The starting design was a 120-residue nanobody, modelled against a largely loop-built surface of the hypersensitive response-inducing protein from Colletotrichum.

Target: MHFTTATAGLLALAATASATSVVGTIKLFYDPASNCTGTPVPFEGTGKSLDVPSDYLNQCQLVPPAVDNHTYERFSATGLIPRFSFELYTDADCQDLATNASNVCVSDVVSYIARLA

Starting nanobody: DVQLVESGGGLVQAGGSLRLSCAASGFTFSNFVMYWGRQAPGKGREWVSFILAGDGGAAYASSVKGRFTISRDNAKNTLYLQMNNLKPEDTALYYCAKLGGGGRVSSASWGQGTQVTVSS

Predicted structure:
């Protein structure tokens, strides 16, 4: 996501690429009937996969909403290795936990925290 | 220095409307996710709405969806919250925030807030 990466961290994070490793992925699906199988693809209109960088560990992050009259309806997450886990929340302040289990399909996710065990 | 100054709060009867403003300075406003939160007396902070950088999309807490509208004017470095059909439960100190990179709530910069009081 080259154009939006620059927006989210351009001023503060120009050098962060060297320190950042992907710790896991959040899958964001448009279909409210999705069971979160497969990989969502923006160009196919199925959703988006969000790679989470290591500098987000242990911090409350927002899941960005869709921008083009789309809404993400179903959500799952998994760590790159089992020691990385994700807490998915239904509020923007990481208070209302939906799931902390890998590859569990839930609705209404607004924020998350990536963890290292 | 990041500065966020909220205004537009006040006393209003239930069913009424208010428009809050947040004047921002000290950063490139259009590059950041902006956020409205509120804190009622004796309660913890509660999210209300956020809006993505640029002219991006917005999200709303379920308690305000359909009644509140967040918007931004990047030319004026100003964030807005239009609040319609206000209820006594909306009574709170409303504050804006500049979120950290990537929409990071834990590294937000906060304003001092503006009081909204909804009488029945």
């Amino acid at each position: 996501m080259h154009f939006t990466t620059a927006t989210a961290g351009l001023l503060a994070l120009a050098a962060t690429a060297s320190a950042t490793s992907v710790v896991g992925t959040i899958k964001l699906f448009y279909d409210p009937a999705s069971n979160c199988t497969g990989t969502p693809v923006p160009f196919e209109g199925t959703g988006k996969s969000l790679d989470v960088p290591s500098d987000y560990l242990n911090q409350c992050q927002l899941v960005p909403p869709a921008v083009d009259n789309h809404t993400y309806e179903r959500f799952s997450a998994t760590g790159l290795i089992p020691r990385f886990s994700f807490e998915l929340y239904t509020d923007a302040d990481c208070q209302d936990l939906a799931t902390n289990a890998s590859n569990v399909c839930v609705s209404d996710v607004v924020s998350y925290i990536a963890r290292l065990a | 220095d990041v500065q966020l100054v909220e205004s537009g709060g006040g006393l209003v009867q239930a069913g009424g409307s208010l428009r809050l403003s947040c004047a921002a300075s000290g950063f490139t406003f259009s590059n950041f996710v902006m956020y409205w939160g509120r804190q009622a007396p004796g309660k913890g902070r509660e999210w209300v709405s956020f809006i993505l950088a640029g002219d991006g999309g917005a999200a709303y807490a379920s308690s305000v969806k359909g009644r509140f509208t967040i918007s931004r004017d990047n030319a004026k470095n100003t964030l807005y919250l239009q609040m319609n059909n206000l209820k006594p439960e909306d009574t709170a100190l409303y504050y804006c925030a500049k979120l950290g990179g990537g929409g990071r709530v834990s590294s937000a910069s906060w304003g001092q807030g503006t009081q909204v009081t909804v009488s029945s």

All structures and outcomes here were inferred from structure predictions, not measured. Residues are numbered sequentially along each chain, without an antibody numbering scheme.

The nanobody's CDR3 lay along a target loop, with G103 and V105 making backbone hydrogen bonds to the target's L62 and C60. Around them, binder residues L99, R104 and S106 met the same loop. F50 and L52 in CDR2 rested against the target's P65, while F50 and framework residue W47 covered its A92 and V110. In CDR1, Y35 hydrogen-bonded to the target's D93.

## Mutant 1: G101K

G101K, in CDR3, ranked lower than the starting design. The glycine had only grazed the target's Q61, and the mutant could not be placed reliably, so the contacts leave the drop unexplained.

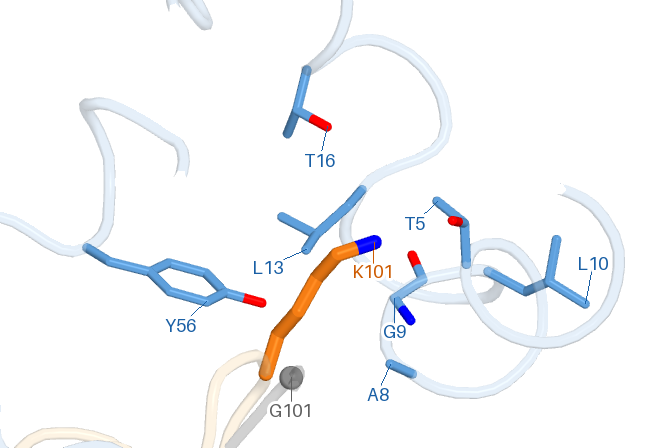
G101K overlaid on the earlier pose, with the old residue gray, the new one orange and target residues, including L10, L13 and Y56, blue. Only one of the repeated predictions is pictured each time, with dashes for its possible hydrogen bonds; the text follows the consensus of the predictions, so the two can differ.

## Mutant 2: R104F and V105L

The paired CDR3 changes R104F and V105L were predicted to be deleterious. R104 had leaned on the target's Q59 and Q61, and V105 on its C60 and L62. The new side chains may have fitted that loop poorly, but the pose was uncertain and neither change can be blamed alone.

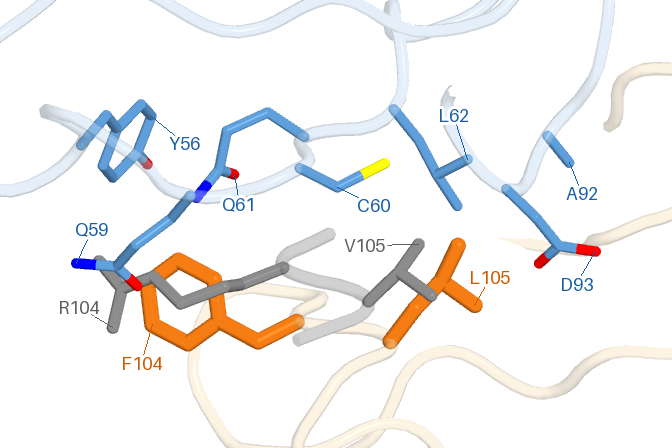
R104F and V105L, with target residues including Q59, C60, Q61 and L62.

## Mutant 3: Y35F and G102P

Combining Y35F in CDR1 with G102P in CDR3 was computed to be unfavorable. Phenylalanine lacks the hydroxyl that bonded to the target's D93, and proline restricts a backbone that had brushed its Y56 and Q61. Either could have mattered, and no dependable pose emerged. The starting design remained the current lead.

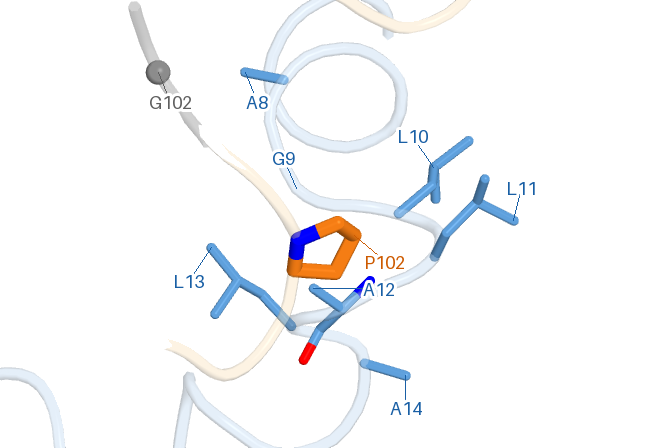
G102P overlaid on the earlier pose, with target residues A8 through A14.

## Mutant 4: R104S

With R104S in CDR3, predicted binding was much stronger. Arginine had lain against the target's Q59 and Q61, whereas serine hydrogen-bonded to Q59. The binder's S106 also rearranged, giving up its own bond to Q59 to rest against that residue and bond to the target's C60 backbone. A short polar side chain probably let the loops fit more closely. This mutant became the current lead.

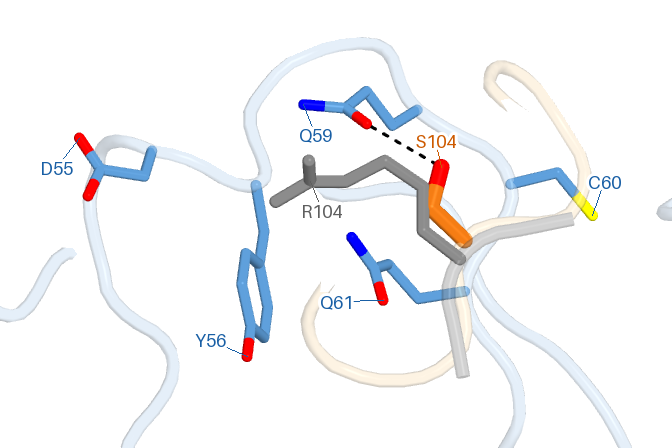
R104S, with target residues including Q59, C60 and Q61.

## Mutant 5: Y35V

The CDR1 change Y35V ranked far below the current lead. Tyrosine had offered the target's D93 both a ring to lie against and a hydrogen bond. Valine is short and cannot make that bond, a plausible cause, although the mutant's placement was too uncertain to show new contacts.

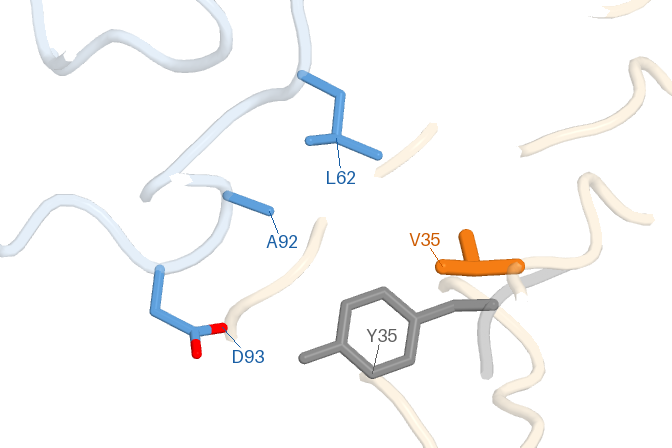
Y35V, with target residues L62, A92 and D93.

## Mutant 6: S106K

S106K, in CDR3, was predicted to impair binding severely. Serine had tucked against the target's Q59 while bonding to the C60 backbone. A long, charged lysine would presumably struggle to reproduce that short link, but there was no trustworthy pose to inspect.

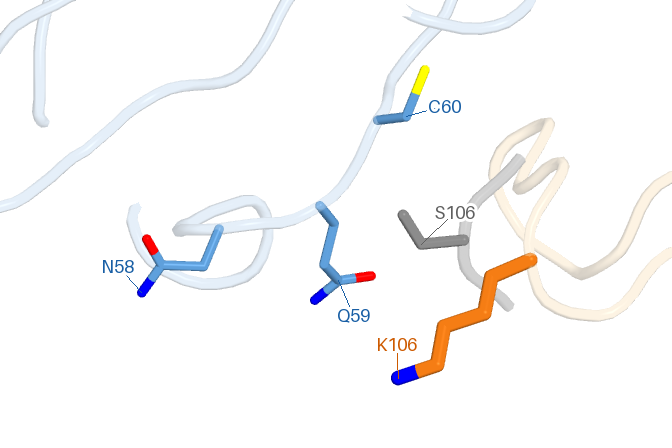
S106K, with target residues N58, Q59 and C60.

## Mutant 7: G57A

In CDR2, G57A was predicted to be beneficial. Glycine had made no consistent contact, while alanine's methyl group reached the target's P65. A proline ring offers a small nonpolar surface, and covering more of it likely helped. The change was carried forward.

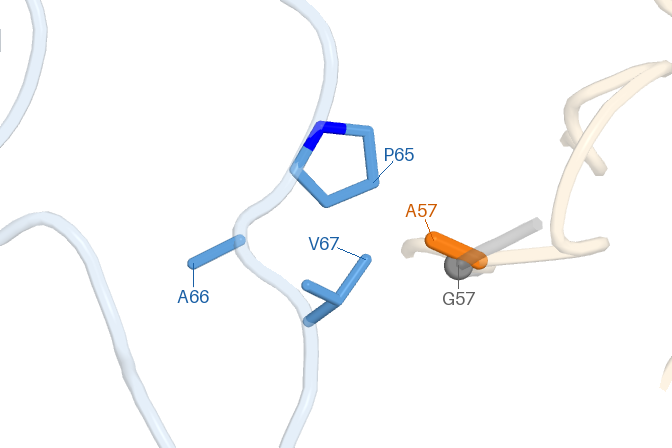
G57A, with target residues P65, A66 and V67.

## Mutant 8: V105P

Predicted binding was far weaker with V105P in CDR3. Proline still touched the target's C60 and L62, but it has no amide hydrogen, and the backbone bond to C60 disappeared. The pose shifted, costing the binder G103's bond to L62, S104's bond to Q59 and S106's contact with Q59. Backbone pairing here appeared to hold the whole segment in register.

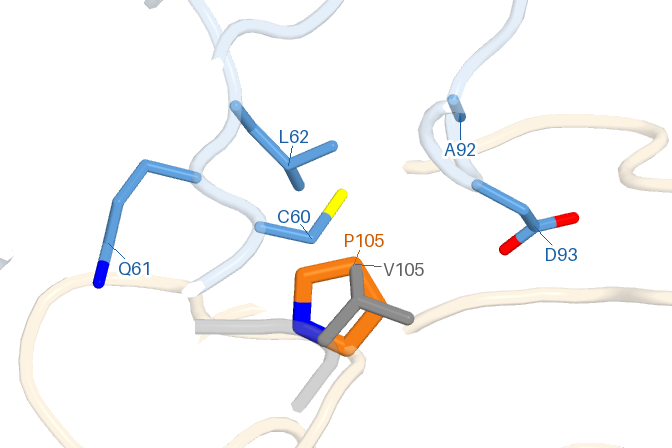
V105P, with target residues including C60, Q61 and L62.

## Mutant 9: L52M and G101K

Together, L52M in CDR2 and G101K in CDR3 were computed to be favorable, and both entered the current lead. Methionine lay against the target's P64 and P65, as leucine had by this stage. Where glycine had skimmed the target's Y56 and Q61, K101 formed a salt bridge with the target's D55 and a backbone hydrogen bond to Q61.

The charge pair is an appealing explanation, but G101K alone had ranked lower in the starting design. The difference could reflect methionine, the intervening changes or both.

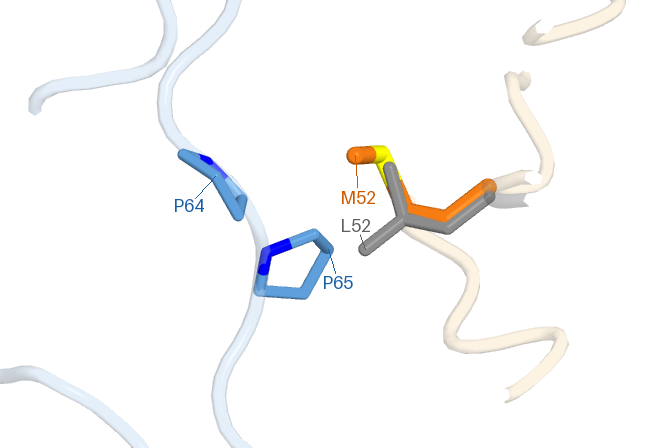
L52M, with target residues P64 and P65.

## Mutant 10: Y35E

Y35E, back in CDR1, was predicted to be strongly deleterious. It replaced a hydrogen-bond partner of the target's D93 with a nearby negative charge, which probably repelled the aspartate. The binder's K101 also lost its backbone bond to the target's Q61. Like valine, glutamate could not supply tyrosine's ring and hydroxyl.

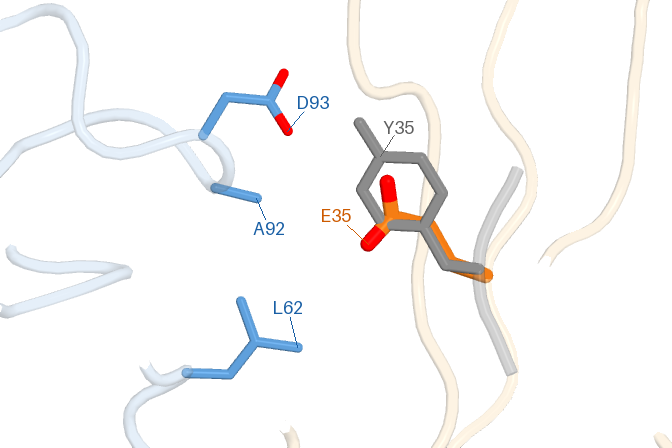
Y35E, with target residues L62, A92 and D93.

## Mutant 11: M52I

The CDR2 mutant M52I ranked lower than the current lead. Isoleucine kept contact with the target's P65 but lost P64, and the bond from binder K101 to target Q61 disappeared. Flexible, unbranched methionine may have spanned the proline pair more easily.

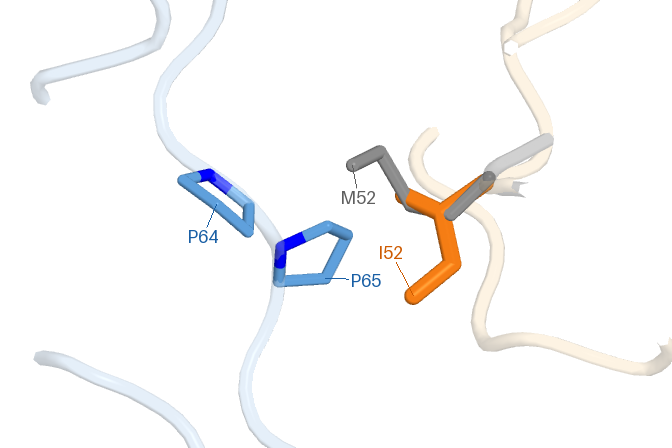
M52I, with target residues P64 and P65.

## Mutant 12: A57L

A57L, also in CDR2, was predicted to be neutral. Leucine retained alanine's contact with the target's P65 and extended to V67, yet the extra reach brought no clear gain. A methyl group was apparently enough, and alanine stayed.

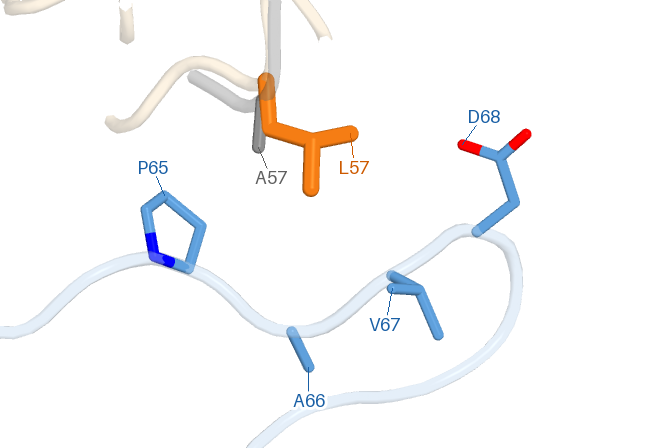
A57L, with target residues P65 through D68.

## Mutant 13: G103Y

G103Y, in CDR3, was computed to be highly unfavorable. Tyrosine preserved the backbone bond to the target's L62 and added side-chain contact with L62 and P64. However, the binder's K101 lost both its salt bridge to the target's D55 and its bond to Q61. Making room for the ring may have disturbed the neighboring stretch of CDR3.

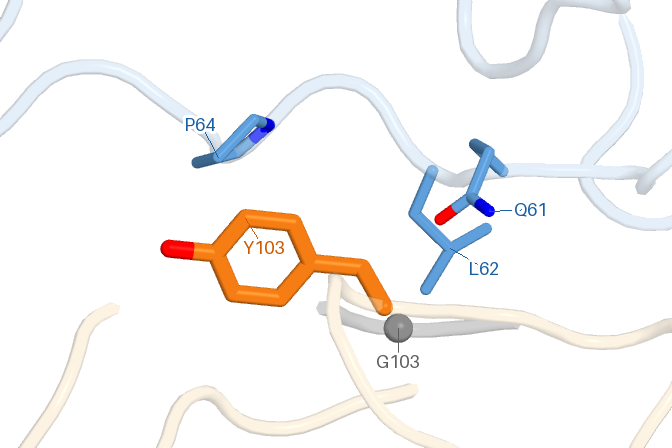
G103Y, with target residues Q61, L62 and P64.

## Mutant 14: A59S

The CDR2 change A59S left predicted binding essentially unchanged. Alanine and serine each made only glancing contact with the target's P65, and the added hydroxyl found no target partner. The current lead kept alanine.

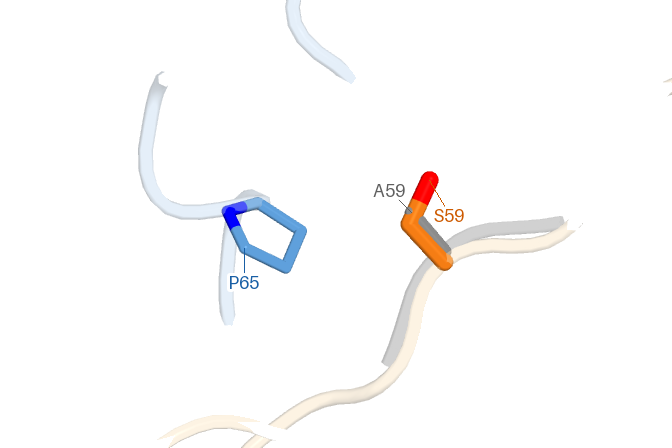
A59S, with target residue P65.

## Mutant 15: S106W

S106W, in CDR3, was predicted to impair binding. Tryptophan spread over the target's Q59, C60 and I113, and the binder's S104 took over the bond to the C60 backbone. Further along, K101 and G103 lost their bonds to the target's Q61 and L62, and V105 lost contact with L62. The bulky ring seemed to gain surface by loosening the rest of the loop.

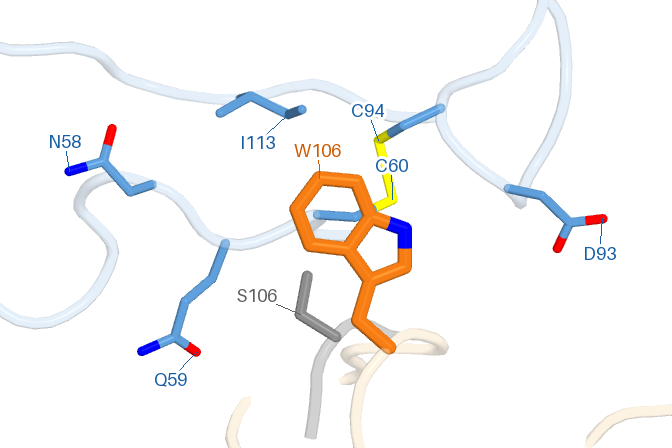
S106W, with target residues including Q59, C60 and I113.

## Mutant 16: G102T

With G102T in CDR3, predicted binding was weaker. Glycine had lightly brushed the target's Y56, Q61 and L62. Threonine settled against Y56, but the binder's K101 lost its links to the target's D55 and Q61. Glycine's flexibility may have helped position the lysine next door.

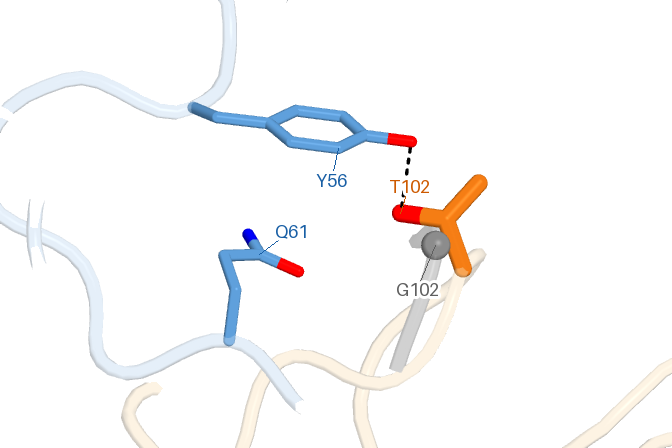
G102T, with target residues Y56 and Q61.

## What the predictions favored

The best design overall was mutant 9, which carried L52M, G57A, G101K and R104S. It ranked far higher than the start, and its interface was predicted with confidence.

Final nanobody: DVQLVESGGGLVQAGGSLRLSCAASGFTFSNFVMYWGRQAPGKGREWVSFIMAGDGAAAYASSVKGRFTISRDNAKNTLYLQMNNLKPEDTALYYCAKLGKGGSVSSASWGQGTQVTVSS

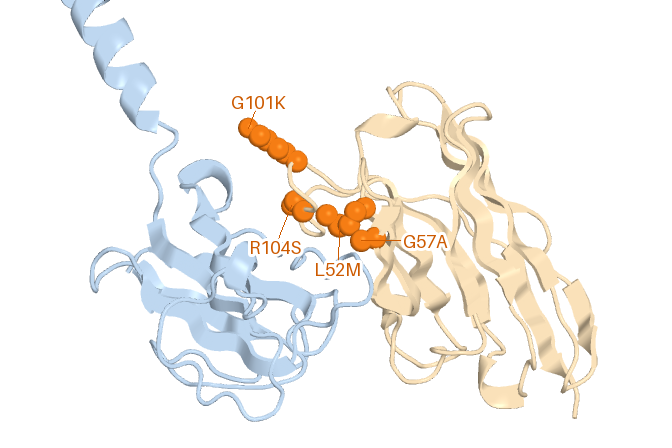
The final complex, with the target pale blue, the binder pale orange and the side chains that differ from the start as orange spheres.

The predictions favored a CDR3 fitted closely to the target's Q59 to L62 stretch, with backbone bonds from G103 and V105 and nonpolar support from L99. Small polar serines suited binder positions 104 and 106, and glycines suited 102 and 103. In that setting, K101 could pair with the target's D55, though its separate contribution was unresolved.

Beside that loop, the target's P64 and P65 were best matched by nonpolar CDR2 side chains: methionine at 52, with alanine sufficient at 57. The binder's own D55 rested against the target's V67. Tyrosine at binder position 35 was the preferred partner for the target's D93, while aromatic W47 and F50, never varied, covered the patch around its A92 and V110.

The predictions argued against a short nonpolar or acidic side chain at binder position 35, proline at 105, and added bulk at 102, 103 or 106. On this surface, they favored preserving CDR3's hydrogen bonds and salt bridge over gaining contact with a larger side chain.